Client: The target is the antitoxin component of a toxin-antitoxin system from Eubacteriales, a ribbon-helix-helix domain protein.

Target sequence: MLSKNVFIDGIERLVLEYKDKGFDMTKEKAEQWYSFMKNMSESEFNRKIDNCLMTCRRSPTMADVLDIKDNPNETQRPQIPYI

Starting antibody Fv, numbered sequentially along each chain: VH: QVQLQESGAELVRPGASVKLSCKASGYTSTFGEMNWVKQRPGQGLEWIGNIGPVLKLINYNQKFKDKATLTVDKSSNTAYIQLSSPTSEDSAVYYCTRRVRTFYYWGQGTTLTVSA VL: DIQLTQSPALMSASPGEKVTMTCSASSSINDMYWYQQKPRSSPKPWIYLDSPLASGVPARFSGSGSGTSYSLTISSMEAEDAATYYCQQAHDLSTTFGGGTKLELK

Consultant: Every structure and effect on binding here is computed, not measured.

Client: The first mutant pairs VH I58V with VH R99H. VH Ile58 grazes the target's Lys27, while VH Arg99, in CDR-H3, packs on its Asn5 and forms a salt bridge with its Asp9. Is the pair worth keeping?

Consultant: No, predicted binding declines, and no reliable pose emerges. Histidine is mostly uncharged and unlikely to keep that salt bridge, but neither swap can be singled out.

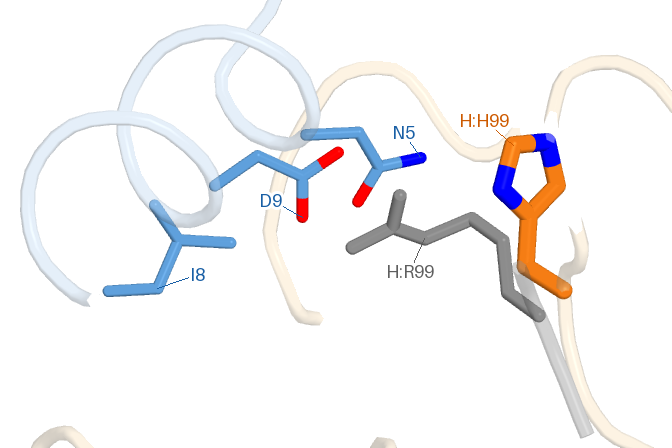
VH R99H overlaid on the earlier pose by Asn5, Ile8 and Asp9, with old side chains gray, new ones orange and target residues blue. Throughout, dashed lines are the polar contacts of just the one model drawn; the text follows the consensus of the predictions, so the two can differ.

Client: Rate VH N59W with VL H91Y: helpful, harmful or neutral? VH Asn59 brushes target Lys27. VL His91, in CDR-L3, rests on target Met1 and Ser3 and shares a backbone hydrogen bond with Lys4.

Consultant: Neutral, by prediction. The tryptophan packs on Lys27 and hydrogen-bonds to target Glu31, and the tyrosine keeps the old contacts and adds Leu2. Extra contacts bring no evident gain, so the starting sequence remains the working design.

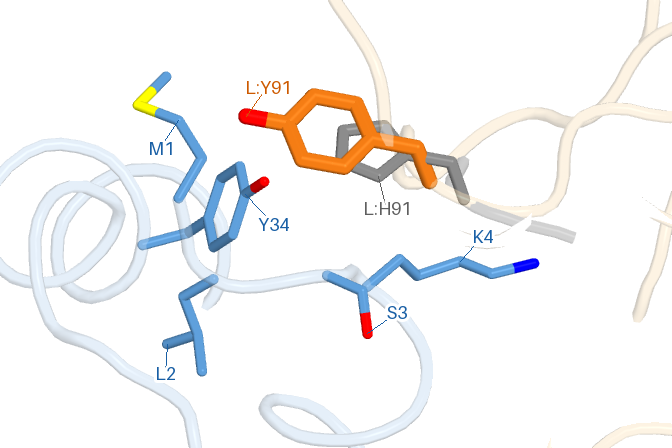
VL H91Y beside target Met1, Leu2, Ser3 and Lys4.

Client: VH Leu55, in CDR-H2, lies against target Val15 and Met25. Is binding worse or better with L55A?

Consultant: Predicted to be worse, with no dependable pose. Alanine is probably too short to cover that hydrophobic patch.

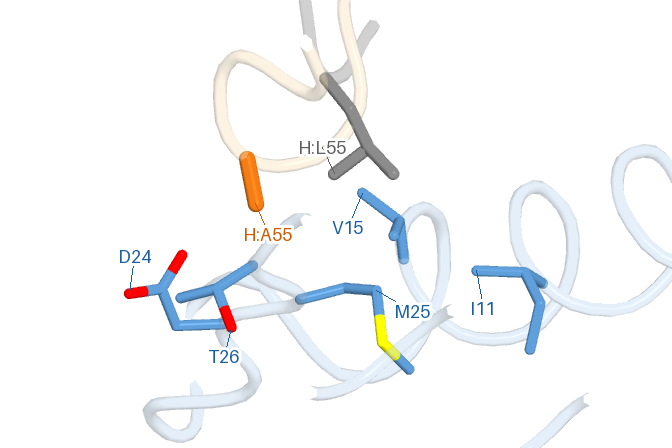
VH L55A near target Ile11, Val15 and Met25.

Client: The backbone of VL Ala90, in CDR-L3, hydrogen-bonds to target Asn5. Would A90D strengthen or weaken binding?

Consultant: It is predicted to weaken it, and the placement becomes uncertain. Such a close backbone approach may leave little room for a larger, charged side chain.

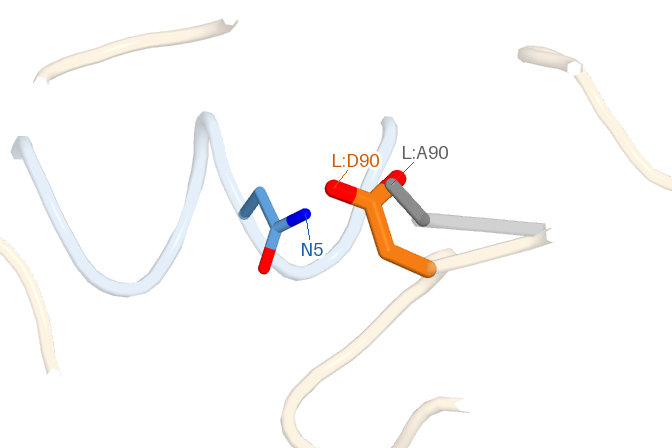
VL A90D overlaid on the earlier pose by target Asn5.

Client: Does VH F31Y with VH I58M reduce binding? VH Phe31, in CDR-H1, packs on target Leu16, and VH Ile58 only skims Lys27.

Consultant: No, predicted binding holds. The tyrosine leans on target Arg13 instead, and the methionine stays marginal. One contact seems to replace another, and neither swap is kept.

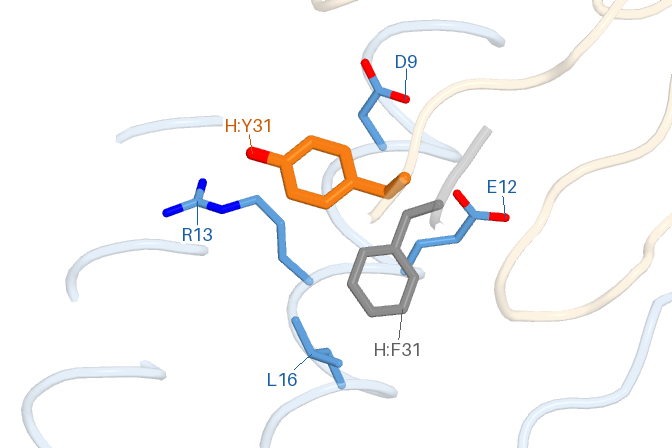
VH F31Y among target Asp9, Glu12, Arg13 and Leu16.

Client: Would VH R99N with VL D31N be worth adopting? VH Arg99 has its contacts with target Asn5 and Asp9, and VL Asp31, in CDR-L1, hydrogen-bonds to target Ser3.

Consultant: Yes, predicted binding improves greatly, making this the working design. The pose shifts, and both asparagines touch only lightly: VH Asn99 at target Asn5, Val6 and Asp9, VL Asn31 at Glu42. VH Arg98 takes over the Asp9 salt bridge, VH Glu33 gains a backbone hydrogen bond with target Glu12, and VH Arg101 meets target Asn46. Shedding a bulky arginine, or a negative charge near Glu42, may allow a better fit, but the credit cannot be divided.

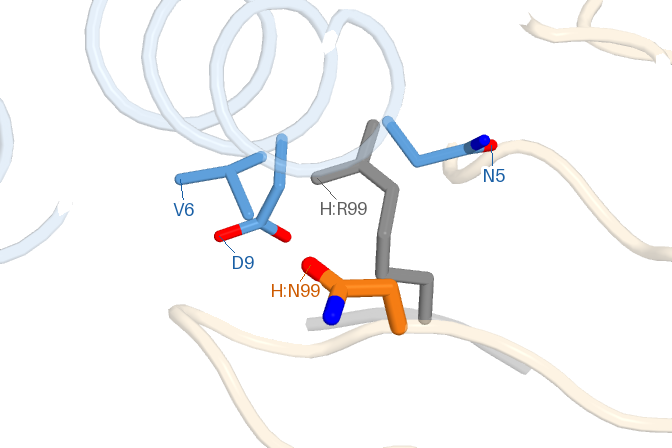
VH R99N by target Asn5, Val6 and Asp9, with the old binder overlaid on the new pose.

Client: VL Ala90 now packs on target Asn5 as well as bonding to it through the backbone. How would you rate A90L?

Consultant: It is predicted to hurt. Leucine still touches Asn5, but its backbone bonds to target Lys4 instead, and VH Thr102 loses target Val6. As with aspartate, the likely trouble is crowding.

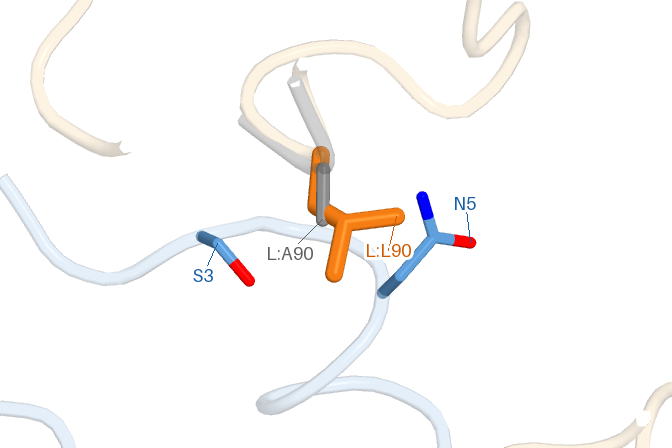
VL A90L beside target Ser3 and Asn5.

Client: VH Phe31 now just grazes target Glu12 and Lys19, and VH Gly52, in CDR-H2, has no consistent contact. Worse or better with VH F31R and G52W?

Consultant: Worse, in the prediction. The arginine forms a salt bridge with target Asp9 and packs on Glu12, Leu16 and the like-charged Arg13. The tryptophan covers Ile8 and Glu12. However, the pose moves, breaking the bonds from VH Arg98 to Asp9 and VH Glu33 to Glu12. Two large additions may compete for one stretch of helix.

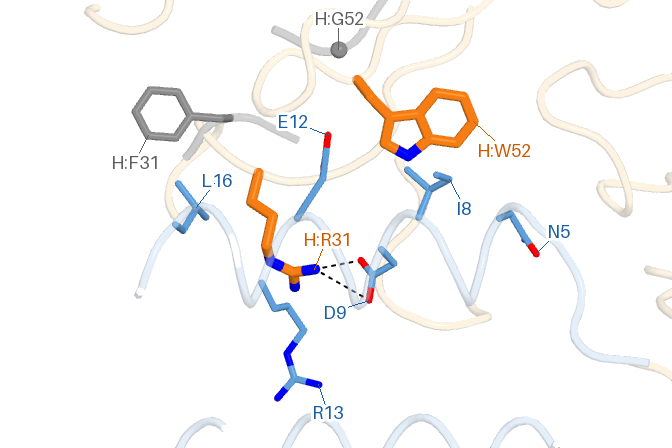
VH F31R and G52W near target Ile8, Asp9, Glu12 and Arg13, with the old binder overlaid on the new pose.

Client: VH Arg98 forms salt bridges with target Asp9 and Glu12, and VH Thr102 sits against Val6. Do VH R98Y and T102Y together strengthen or weaken binding?

Consultant: They are predicted to weaken it sharply, leaving no credible pose. Lost charge pairing is a plausible cause, as is a ring crowding Val6.

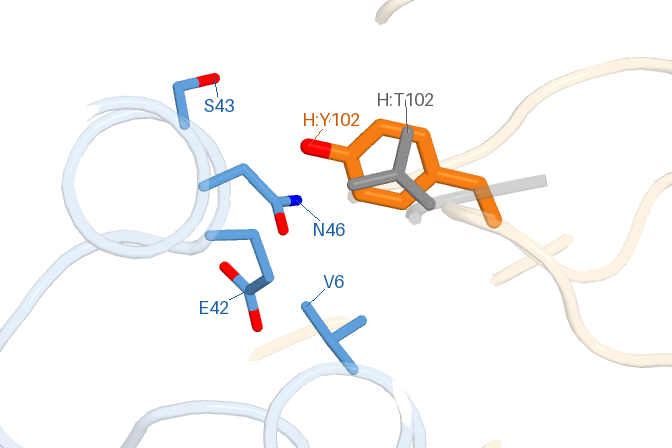
VH T102Y overlaid on the earlier pose near target Val6, Glu42 and Asn46.

Client: Does VH R98H with VL N31Y reduce binding? The first replaces that same bridging arginine, the second an asparagine that brushes target Glu42.

Consultant: Yes, predicted binding falls steeply, again without a settled pose. Both mutants lacking VH Arg98 fare badly, which suggests its charge matters in this pose, though each carries a second swap.

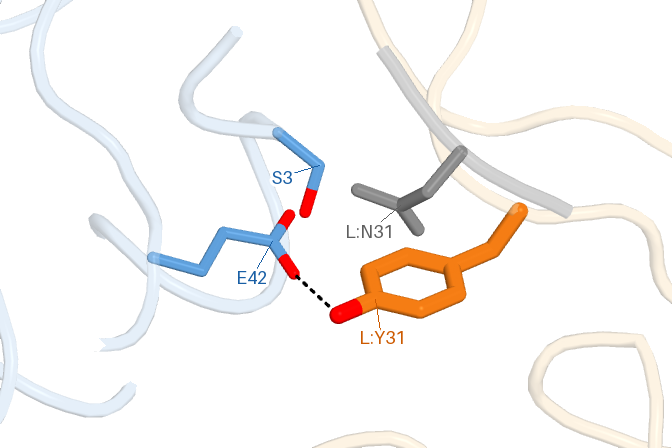
VL N31Y near target Ser3 and Glu42.

Client: Neither VH Gly52 nor VH Lys56 contacts the target consistently. Are G52W and K56G worth keeping together?

Consultant: Yes, predicted binding improves, and both enter the working design. The tryptophan lies across target Asn5, Ile8, Asp9 and Glu12, while the glycine makes no lasting contact. VL Asn31 and VL Tyr33 gain hydrogen bonds to target Ser3 and Asn5, respectively, though VH Glu33, Arg98 and Arg101 lose bonds to Glu12 or Asp9. The broad ring probably suits this helix face, and glycine may help the loop accommodate it. Tryptophan fared worse alongside F31R, so its partner seems to matter.

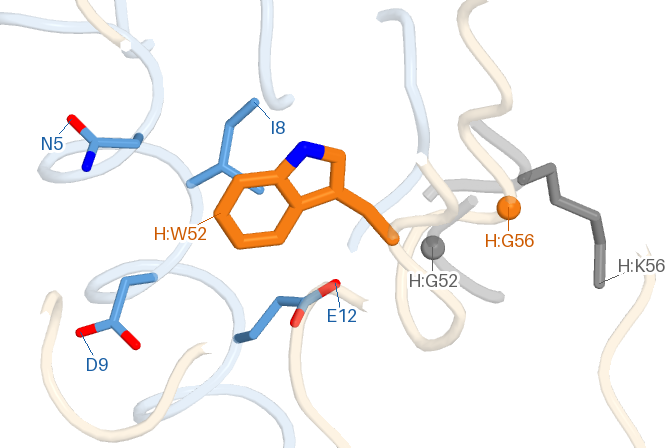
VH G52W and K56G with target Asn5, Ile8, Asp9 and Glu12.

Client: VL Thr95, in CDR-L3, has no regular contact either. What is your rating of T95Y?

Consultant: It helps, by prediction, and joins the working design. Tyrosine packs on target Asn5, probably spanning a gap that threonine is too short to fill. The gain comes despite VH Phe31 leaving target Leu16.

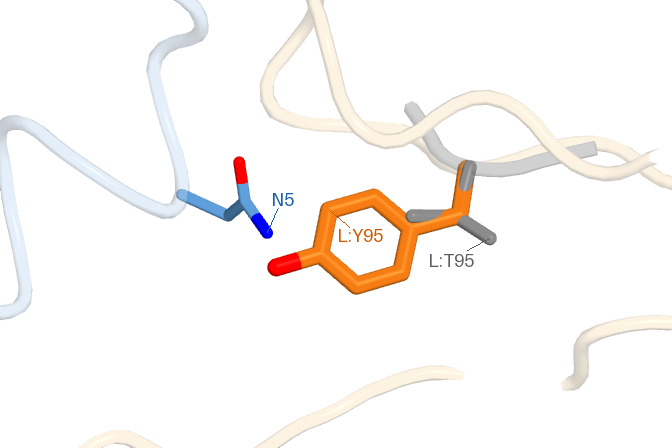
VL T95Y beside target Asn5.

Client: With VH Phe31 now off the target, is binding worse or better with F31R alone?

Consultant: Neither; the prediction hardly moves, so it is left out. Arginine forms salt bridges with target Asp9 and Glu12 and packs on Arg13 and Leu16. Repulsion from Arg13 may offset that, as may VH Leu55 trading target Ile11 and Met25 for Val15.

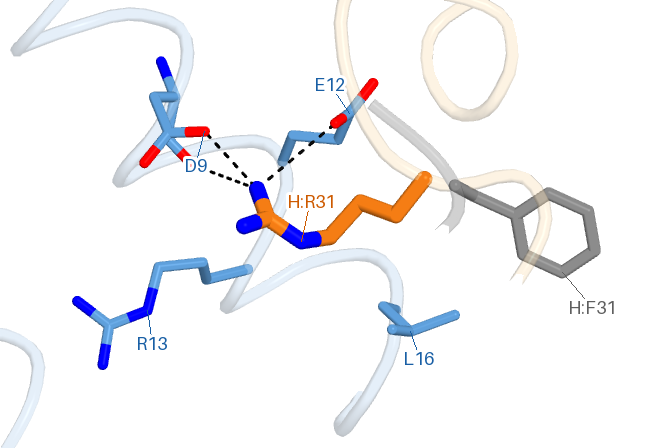
VH F31R among target Asp9, Glu12, Arg13 and Leu16.

Client: VL Asn30, in CDR-L1, packs on target Met1 and hydrogen-bonds to its backbone. Would N30D strengthen or weaken binding?

Consultant: Predicted binding stays about the same, and the working design stands. Aspartate keeps the packing but loses the bond, while VH Phe31 regains target Leu16. That hydrogen bond appears dispensable.

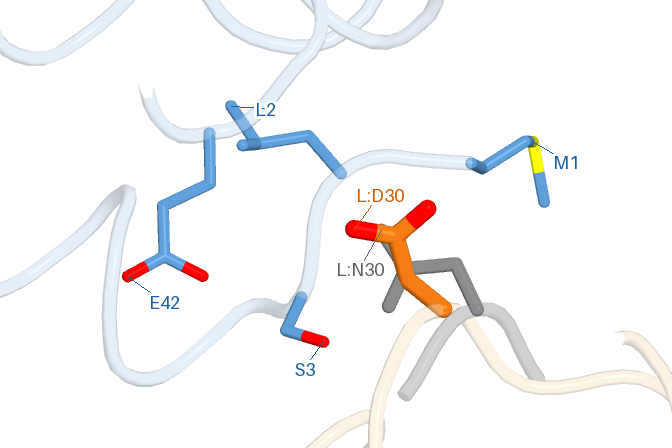
VL N30D near target Met1, Leu2 and Ser3.

Client: Does VL A90D with VL H91F reduce binding? VL Ala90 packs on target Asn5, with a backbone-to-backbone bond. VL His91 has a similar bond with Lys4, packs on Met1 and hydrogen-bonds to Met1's backbone.

Consultant: Yes, heavily, according to the prediction. Aspartate hydrogen-bonds to Asn5 and phenylalanine packs on Met1, but both backbone pairings vanish, along with VL Tyr33's bond to Asn5. VL Leu93 gains packing on target Asn5 and Ile8, apparently too little to make up for the loop's lost alignment.

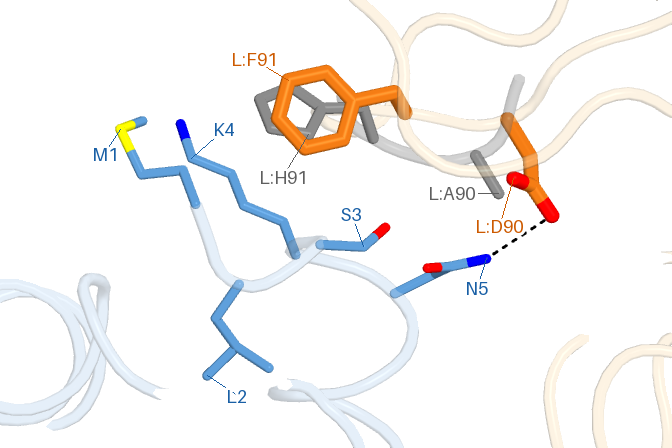
VL H91F and A90D along target Met1 through Asn5.

Client: Would VH F31R with VL A90D be worth adopting? VH Phe31 has no stable contact, and VL Ala90 holds target Asn5.

Consultant: No, predicted binding drops sharply. Arginine pairs with target Asp9, but the pose shifts, aspartate merely grazes Lys4 and Asn5, and VH Trp52 loses Asn5, Asp9 and Glu12. Since F31R alone is neutral, A90D is the likely cause.

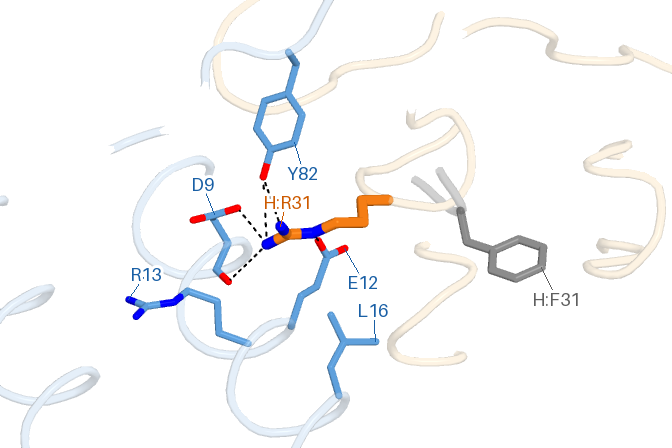
VH F31R near target Asp9, Glu12, Arg13 and Leu16.

Client: Rate VH N99R with VL H91F. VH Asn99 has no persistent contact, while VL His91 bonds to target Met1 and Lys4.

Consultant: They are predicted to hurt badly. Arginine packs on target Val6 and Asp9 without a salt bridge. Phenylalanine touches Met1 and Ser3 but makes neither of histidine's hydrogen bonds. VH Trp52 also loses Asp9, and VH Leu55 slips from Ile11 and Met25 to Val15. Crowding and lost bonds could both contribute.

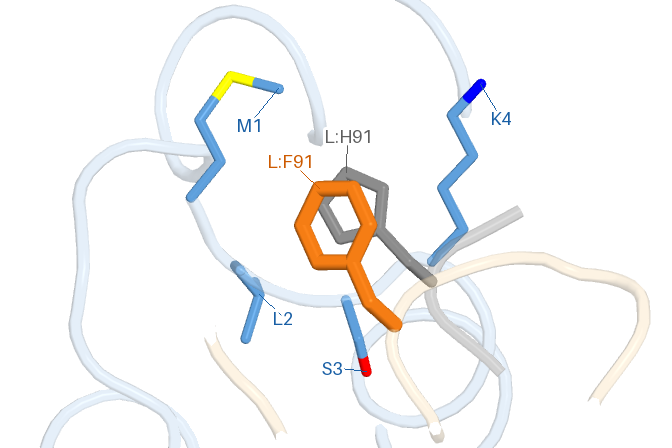
VL H91F beside target Met1, Leu2, Ser3 and Lys4.

Client: Which design is best overall?

Consultant: The one carrying VH G52W, K56G and R99N with VL D31N and T95Y. It is predicted to bind far better than the start, with a confidently modelled interface.

Final sequence: VH: QVQLQESGAELVRPGASVKLSCKASGYTSTFGEMNWVKQRPGQGLEWIGNIWPVLGLINYNQKFKDKATLTVDKSSNTAYIQLSSPTSEDSAVYYCTRNVRTFYYWGQGTTLTVSA VL: DIQLTQSPALMSASPGEKVTMTCSASSSINNMYWYQQKPRSSPKPWIYLDSPLASGVPARFSGSGSGTSYSLTISSMEAEDAATYYCQQAHDLSYTFGGGTKLELK

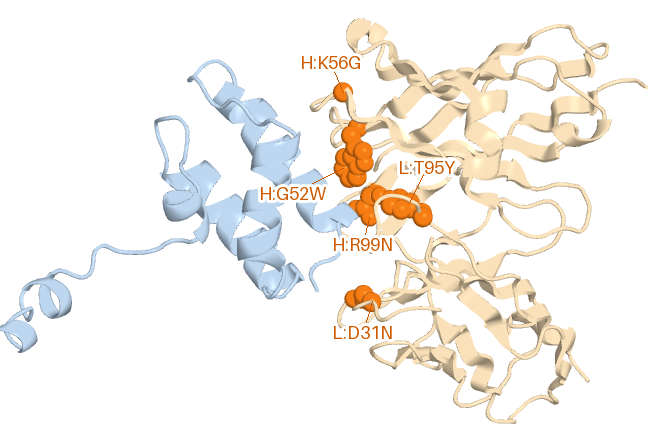
The whole final complex, with the target pale blue, the binder pale orange and side chains that differ from the start as orange spheres.

Client: What does this target want from a binder?

Consultant: The predictions favor a close fit to its N-terminus and first helix. Target Asn5 is the hub, with a small VL Ala90 against its backbone, VL Tyr95 packing on it, and VL Tyr33 and VH Tyr104 supplying hydrogen bonds. VL His91 bonds to Met1 and Lys4, while VL Asn31 and Tyr48 offer neutral hydrogen-bond donors to Glu42.

Along the helix, they favor a broad aromatic at VH 52, accompanied by glycine at VH 56. Hydrophobic VH Val54, Leu55 and Leu57 cover target Ile8, Ile11, Val15, Leu16 and Met25, with backbone bonds to Glu12.

They disfavor enlarging VL Ala90 or shrinking VH Leu55. On evidence from paired swaps only, they also disfavor phenylalanine at VL 91, replacing VH Arg98 and restoring arginine at VH 99. Extra salt bridges from VH 31 bring no predicted gain, so preserving the backbone pairing and close packing appears to matter more than adding charge.